# Mutating a minibinder against a ribonuclease P protein

The target was the ribonuclease P protein component from Verrucomicrobiota.

Target sequence: MNAAPPKRLRLGRPSRLQQSRDFARVRQQGERLVLGCLIANWNKLPEGAAPKLGVVTSKKIGGAVQRNRARRLLRESFRLHQHEFVQPVEIILVARNSIAGKDFAGVEKDFLTALHRAKLLKN

Starting binder sequence: MEIREYTVETTPEVQAFLERLVRENLENPDIEAVQREIYEFMLERQPTEDPAFAASLYWFDEFEQMLARAQQ

Here is the predicted structure of the unmutated complex.
């Protein structure tokens, strides 16, 4: 509804050069990979920091029930394995539309494979 | 632990935007420019940088899939 009015962004609404700088900063905030039913984007956090998780879903997955399920499967994958991380991370997990056809074991496998390739797991 | 959830929706405006990007990038795609355009498009529609960046991850993957289909 609220299209973040330009006046609010006018204080922080940058010129095209500043927009390029902001984009470069966003890109440098993480690494990214796509694996199976998910996309992972992460940054390492300092030792002692609390982990952070973001979950992105699309209405193309289905109705509210399917979207809530996708969120739960991704959150549960993270929760069950958070003790296996080599260090704290902030991570965004994006559900690709194919997640709708997977059970938890399939989502968990993709999650672990992605995090292993990202070298985020102890073993 | 902090958990945030984001929901994205394919509106006709978003669909048309992605279709234009695919057409413009059928040959010699400029991936960095595409990522920037998607982020800027999302930033105009989100209240802060975090939701815009999260949405852009989804839409870039959609772009890549659409591009791959168009190139076949």
């Amino acid at each position: 509804m609220n299209a973040a009015p330009p006046k609010r962004l006018r204080l922080g609404r940058p010129s095209r050069l500043q927009q390029s700088r902001d984009f470069a900063r966003v890109r440098q905030q993480g690494e990214r990979l796509v694996l199976g039913c998910l996309i992972a984007n992460w940054n390492k956090l300092p030792e002692g920091a609390a982990p952070k998780l973001g979950v992105v879903t699309s209405k193309k997955i289905g109705g509210a029930v399917q979207r809530n399920r996708a969120r739960r499967l991704l959150r549960e994958s993270f929760r069950l394995h958070q003790h296996e991380f080599v260090q704290p991370v902030e991570i965004i997990l994006v559900a690709r539309n194919s997640i709708a056809g997977k059970d938890f074991a399939g989502v968990e496998k993709d999650f672990l494979t992605a995090l292993h390739r990202a070298k985020l797991l102890k073993n | 632990m902090e958990i945030r959830e984001y929901t994205v929706e394919t509106t006709p405006e978003v669909q048309a935007f992605l279709e234009r990007l695919v057409r413009e990038n059928l040959e010699n795609p400029d991936i960095e420019a595409v990522q920037r355009e998607i982020y800027e498009f999302m930033l105009e529609r989100q209240p802060t940088e975090d939701p815009a960046f999260a949405a852009s991850l989804y839409w870039f993957d959609e772009f890549e899939q659409m591009l791959a289909r168009a190139q076949q």

All structures and binding outcomes here are predictions drawn from modeled complexes, not measurements.

## Trial 1: I3→T

I3, in the binder's strand, packed against target L53 and R75. The binder was changed by I3→T, and what followed was an enhancement of predicted binding. This became the baseline.

T3 kept the same partners, while binder E32 lost its salt bridge to target R27. Threonine retains the β-branching that suits a strand, and its hydroxyl may be more comfortable beside arginine, though the contacts showed no clear cause.

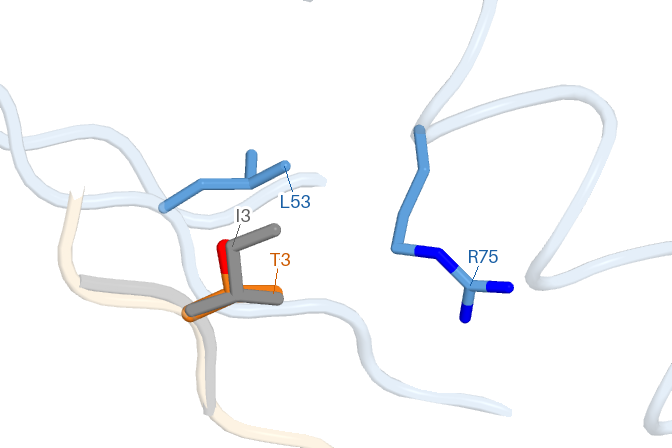
I3→T beside target L53 and R75, with the old side chain gray, the new one orange and target residues blue. These views use one predicted model apiece and draw its polar contacts as dashes; the text follows the consensus of the predictions, so the two can differ.

## Trial 2: E9→D

Binder loop residue E9 packed against target K59 and formed a salt bridge with it. The computed verdict on E9→D was probably no real difference in affinity, so the baseline stayed.

D9 preserved both interactions, suggesting that the flexible lysine could accommodate a shorter acid.

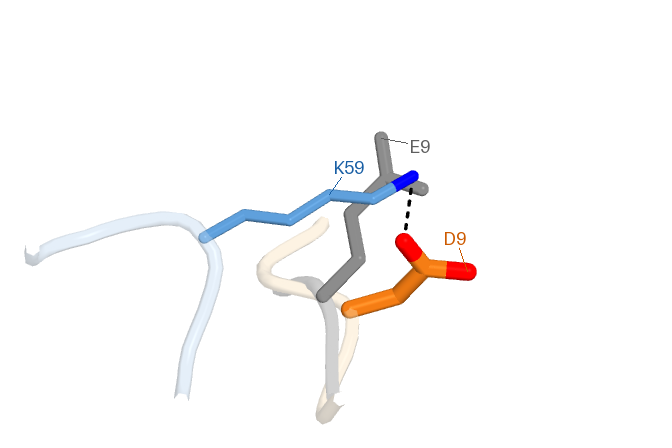
E9→D beside target K59.

## Trial 3: L43→E

L43, in the binder's second helix, had no consistent target contact. The binder was modified through L43→E, and its predicted affinity fell. The mutation was dropped.

E43 only grazed target S20. Replacing a hydrophobic side chain with a charged one may have disturbed the binder's own packing.

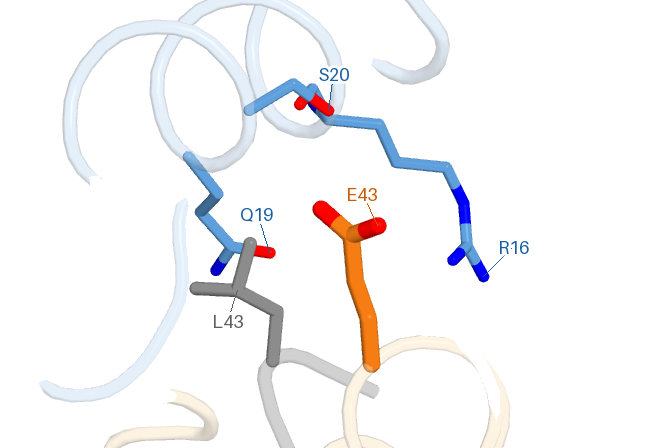
L43→E with target R16, Q19 and S20.

## Trial 4: L43→Y

The same leucine, without a steady target partner, was next replaced by tyrosine. The predicted effect of L43→Y on binding was neutral, and the baseline was retained.

Y43 merely brushed target D22. Its ring may have supplied the nonpolar bulk that leucine had offered and glutamate had not.

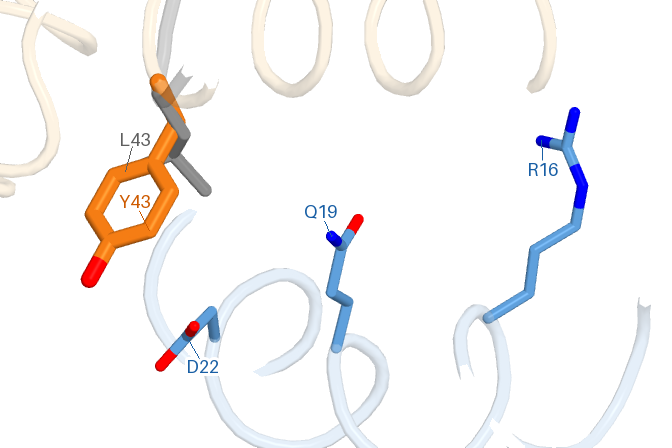
L43→Y with target R16, Q19 and D22.

## Trial 5: R36→S

Binder R36, in the second helix, had lain near target R16 and F23 in the starting design but made no steady contact in the baseline. The model suggested that R36→S greatly hindered recognition of the target, and it was rejected.

The binder took a different pose, with S36 hydrogen-bonded to the backbone of target T57. That bond belonged to a rearranged complex and was no addition to the old interface. Arginine may have supported the helix, which serine tends to do poorly.

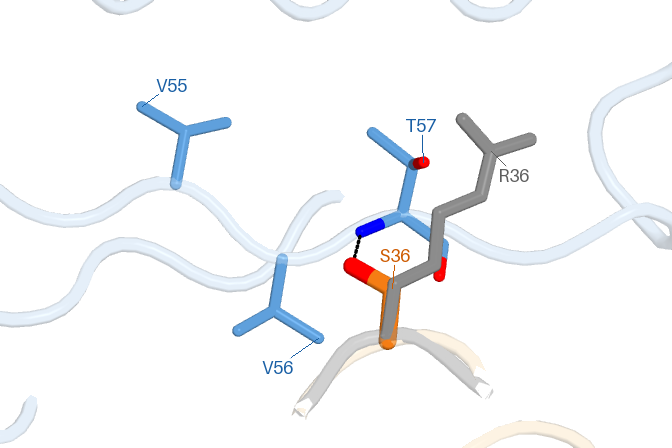
R36→S with target V55, V56 and T57, the old binder laid onto the new pose.

## Trial 6: E32→V

E32, in the binder's second helix, had lacked a stable target partner since the first trial. Changing it by E32→V had no net effect on predicted binding, and glutamate stayed.

V32 did not engage the target either, which probably explained why the charge was dispensable.

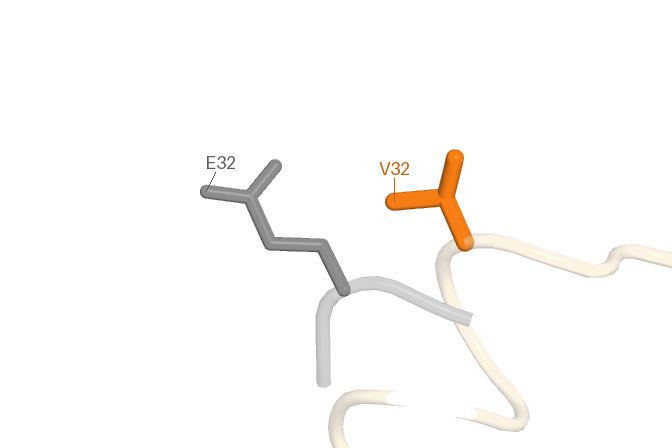
E32→V, with no target residue close enough to be drawn.

## Trial 7: L43→T

Binder L43, still without a regular target contact, was replaced by threonine. The model's reading of L43→T was a probable loss in affinity, so it was not kept.

T43 also failed to engage the target. Threonine is smaller, more polar and less suited to helices than leucine. Together, the substitutions here suggested a need for nonpolar bulk, perhaps to support the binder's fold.

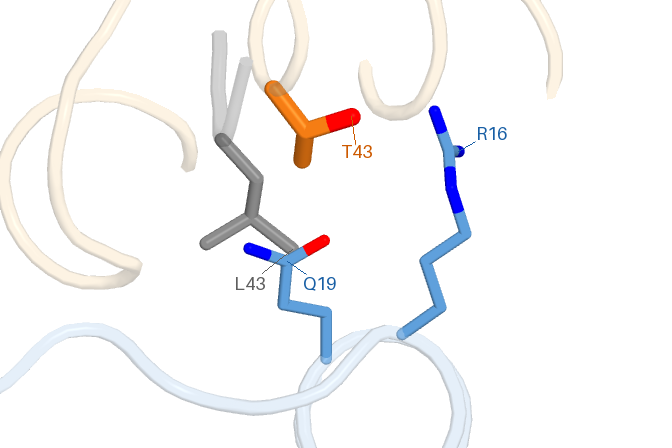
L43→T with target R16 and Q19.

## Trial 8: V8→R

V8, in the binder's strand, made backbone hydrogen bonds with target T57 and K59 and packed against S58. With the mutation V8→R, predicted affinity fell sharply, and the baseline stood.

The variant could not be placed reliably on the target, so its contacts were unknown. A long, positive side chain probably fitted badly in a valine-sized space near target lysines, which could have disrupted the strand pairing.

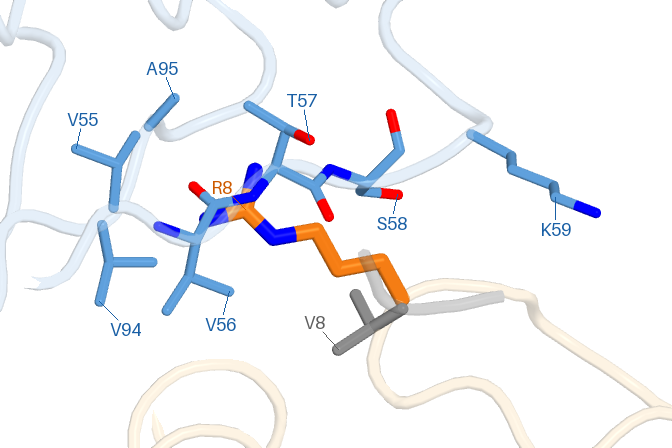
V8→R laid onto the earlier pose, with target V55 through K59, V94 and A95.

## Trial 9: W59→H

W59, in the binder's third helix, had no lasting contact with the target. The effect of W59→H on predicted binding was positive. It joined I3→T in the new baseline.

H59 likewise stayed clear of the target, but binder V8 now packed against target V56. The smaller ring may have let the binder settle differently, an indirect effect that the contacts could not establish.

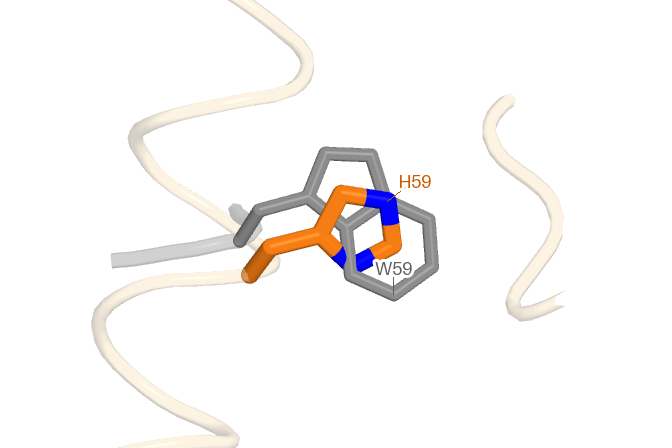
W59→H, with no target residue near enough to be drawn.

## Trial 10: A54→M

Binder A54, in the third helix, lightly touched target V56. The model indicated that A54→M hindered recognition, and it was discarded.

M54 packed against target G54, V56 and I92, and binder F53 reached target F23. However, the binder's strand lost packing between T3 and target R75, Y6 and target V56, and T7 and target K59. Methionine seemed to act as a wedge, making its own contacts at the strand's expense.

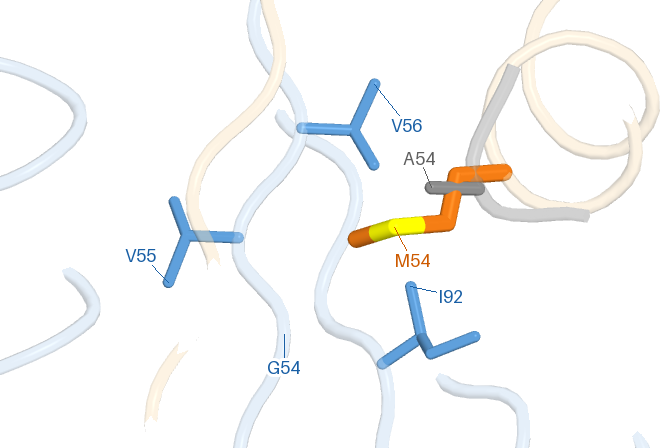
A54→M with target G54, V55, V56 and I92.

## Trial 11: R4→K

R4, in the binder's strand, formed backbone hydrogen bonds with target L53 and V55. The change R4→K brought no net effect on computed binding, and arginine remained.

K4 made the same bonds. Because they used main-chain atoms, exchanging one long, basic side chain for another probably mattered little.

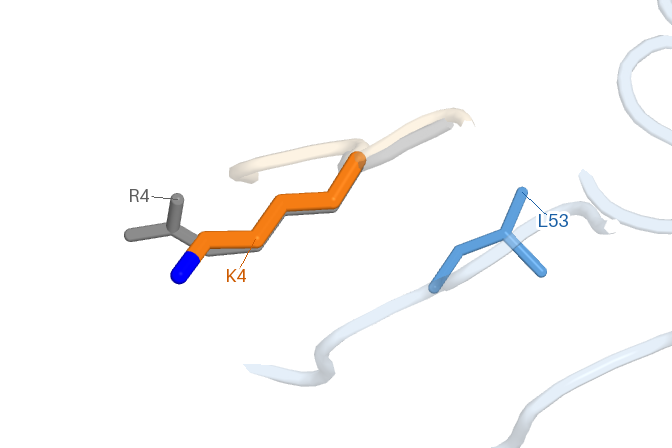
R4→K beside target L53.

## Trial 12: F53→L

Binder F53, in the third helix, rested against target N41 and I92. The prediction for F53→L was a probable loss in affinity, so phenylalanine stayed.

L53 of the binder held on to I92 but not N41. Elsewhere, binder Y39 gained packing with target V26, while binder T7 lost its packing with target K59. Leucine apparently covered this patch of the target's sheet less well than a flat ring.

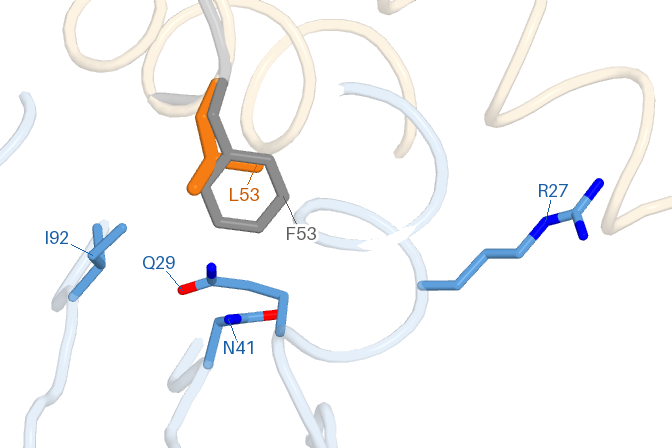
F53→L with target R27, Q29, N41 and I92.

## Trial 13: Y39→L

Y39, in the binder's second helix, packed against F23 on a target helix. The binder was modified through Y39→L, and its predicted affinity dropped steeply. The baseline was unchanged.

No trustworthy pose emerged. The aromatic pairing may have anchored this side of the interface, with leucine lacking the reach and flat face to replace it.

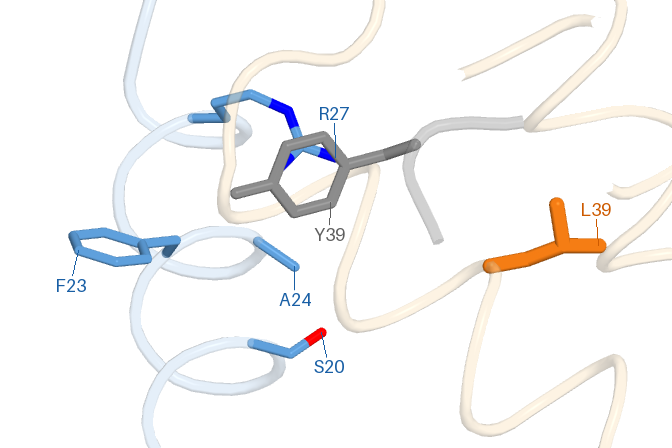
Y39→L laid onto the earlier pose, with target S20, F23, A24 and R27.

## Trial 14: E49→Y

Binder E49, in the third helix, had formed a salt bridge with target R25 in the starting design but had no steady partner in the baseline. The predicted effect of E49→Y on binding was strongly negative, and it was rejected.

Y49 only skimmed target D22 and R25, which did not explain so large a loss. Glutamate may have offered longer-range attraction to this basic target or stabilized its own helix.

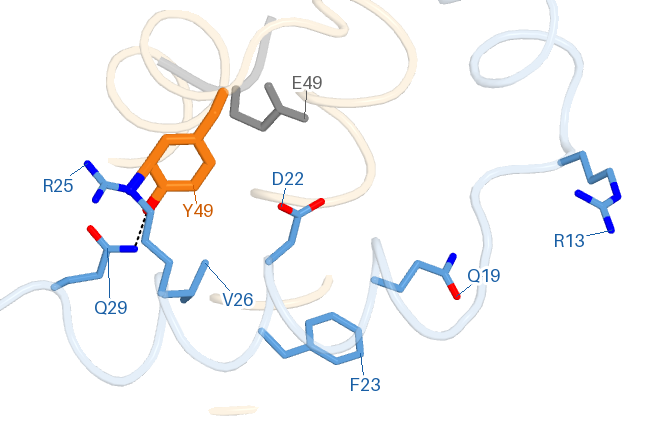
E49→Y with target R13, Q19, D22, F23, R25, V26 and Q29.

## Trial 15: T10→W

T10, in the loop after the binder's strand, packed against target K60. The model suggested that T10→W severely hindered recognition, so it was not carried forward.

The variant's position on the target was too uncertain to assign contacts. Tryptophan was probably too bulky for the place where the strand ended.

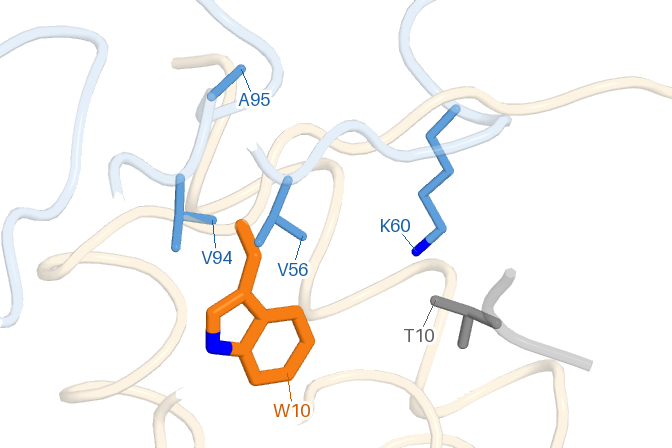
T10→W laid onto the earlier pose, with target V56, K60, V94 and A95.

## Trial 16: F53→Q

Binder F53, lying against target N41 and I92, was next exchanged for glutamine. What followed F53→Q was an impairment of predicted binding, and the baseline held.

Q53 hydrogen-bonded to N41 and still packed against I92. Taken with the leucine result, this suggested that the broad aromatic surface was worth more than either a smaller hydrophobe or a new hydrogen bond.

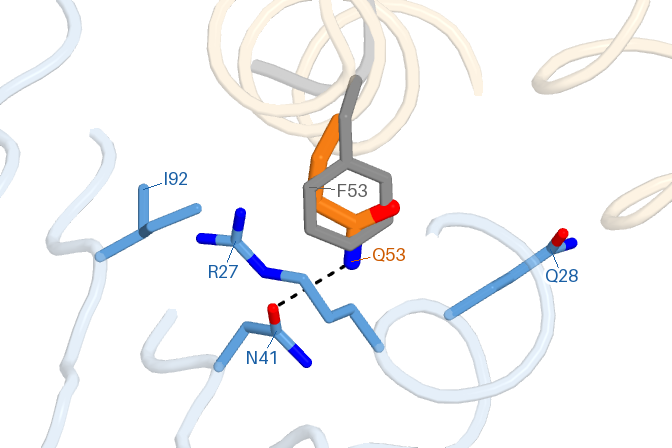
F53→Q with target R27, Q28, N41 and I92.

## Trial 17: E9→D

E9→D was tried again, now with H59 in the binder, where E9 still packed against and formed a salt bridge with target K59. The computed reading was probably no real difference in affinity, and glutamate stayed.

D9 kept both interactions, although binder T7 lost its packing against K59. Either acid seemed adequate.

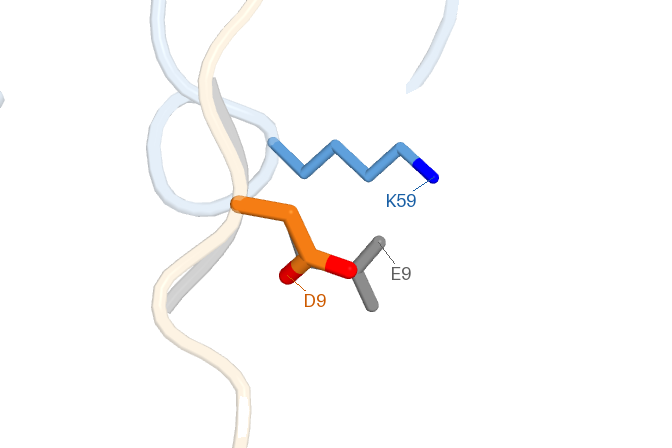
E9→D in the later baseline, beside target K59.

## The final design

The best design carried I3→T and W59→H. It was predicted to bind better than the starting binder, and its interface was modeled with confidence.

Final binder sequence: METREYTVETTPEVQAFLERLVRENLENPDIEAVQREIYEFMLERQPTEDPAFAASLYHFDEFEQMLARAQQ

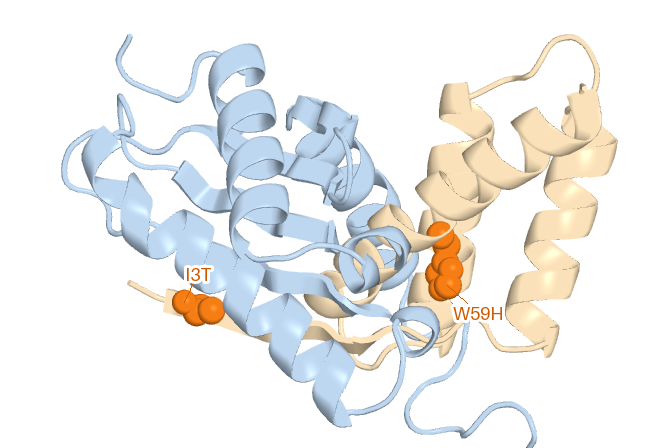
The final complex, with the target pale blue, the binder pale orange and the side chains that differ from the start as orange spheres.

## What the target wanted from a binder

The predictions favored a binder strand paired with the target's sheet, joining the backbones of binder E2, R4, Y6 and V8 to target L53, V55, T57 and K59. Along this stretch, they preferred threonine to isoleucine at binder position 3, accepted either basic residue at 4, and favored the compact V8 and T10.

On the binder's helices, they favored aromatic rings at Y39, against target F23, and at F53, against target N41 and I92, with a small residue at 54. Binder L57 and Y58 added packing on target V94, while acids met the target's basic residues: E5 with R71 and R75, E9 with K59, D61 with R96, and E62 with K60. Of these binder residues only E9 was varied, and aspartate served about as well.

Positions without steady target contact also mattered. The predictions favored histidine over tryptophan at binder position 59, nonpolar bulk at 43, and keeping R36 and E49. They argued against large side chains at 8, 10 and 54, against giving up the rings at 39 and 53, and against treating any new contact as a gain in itself.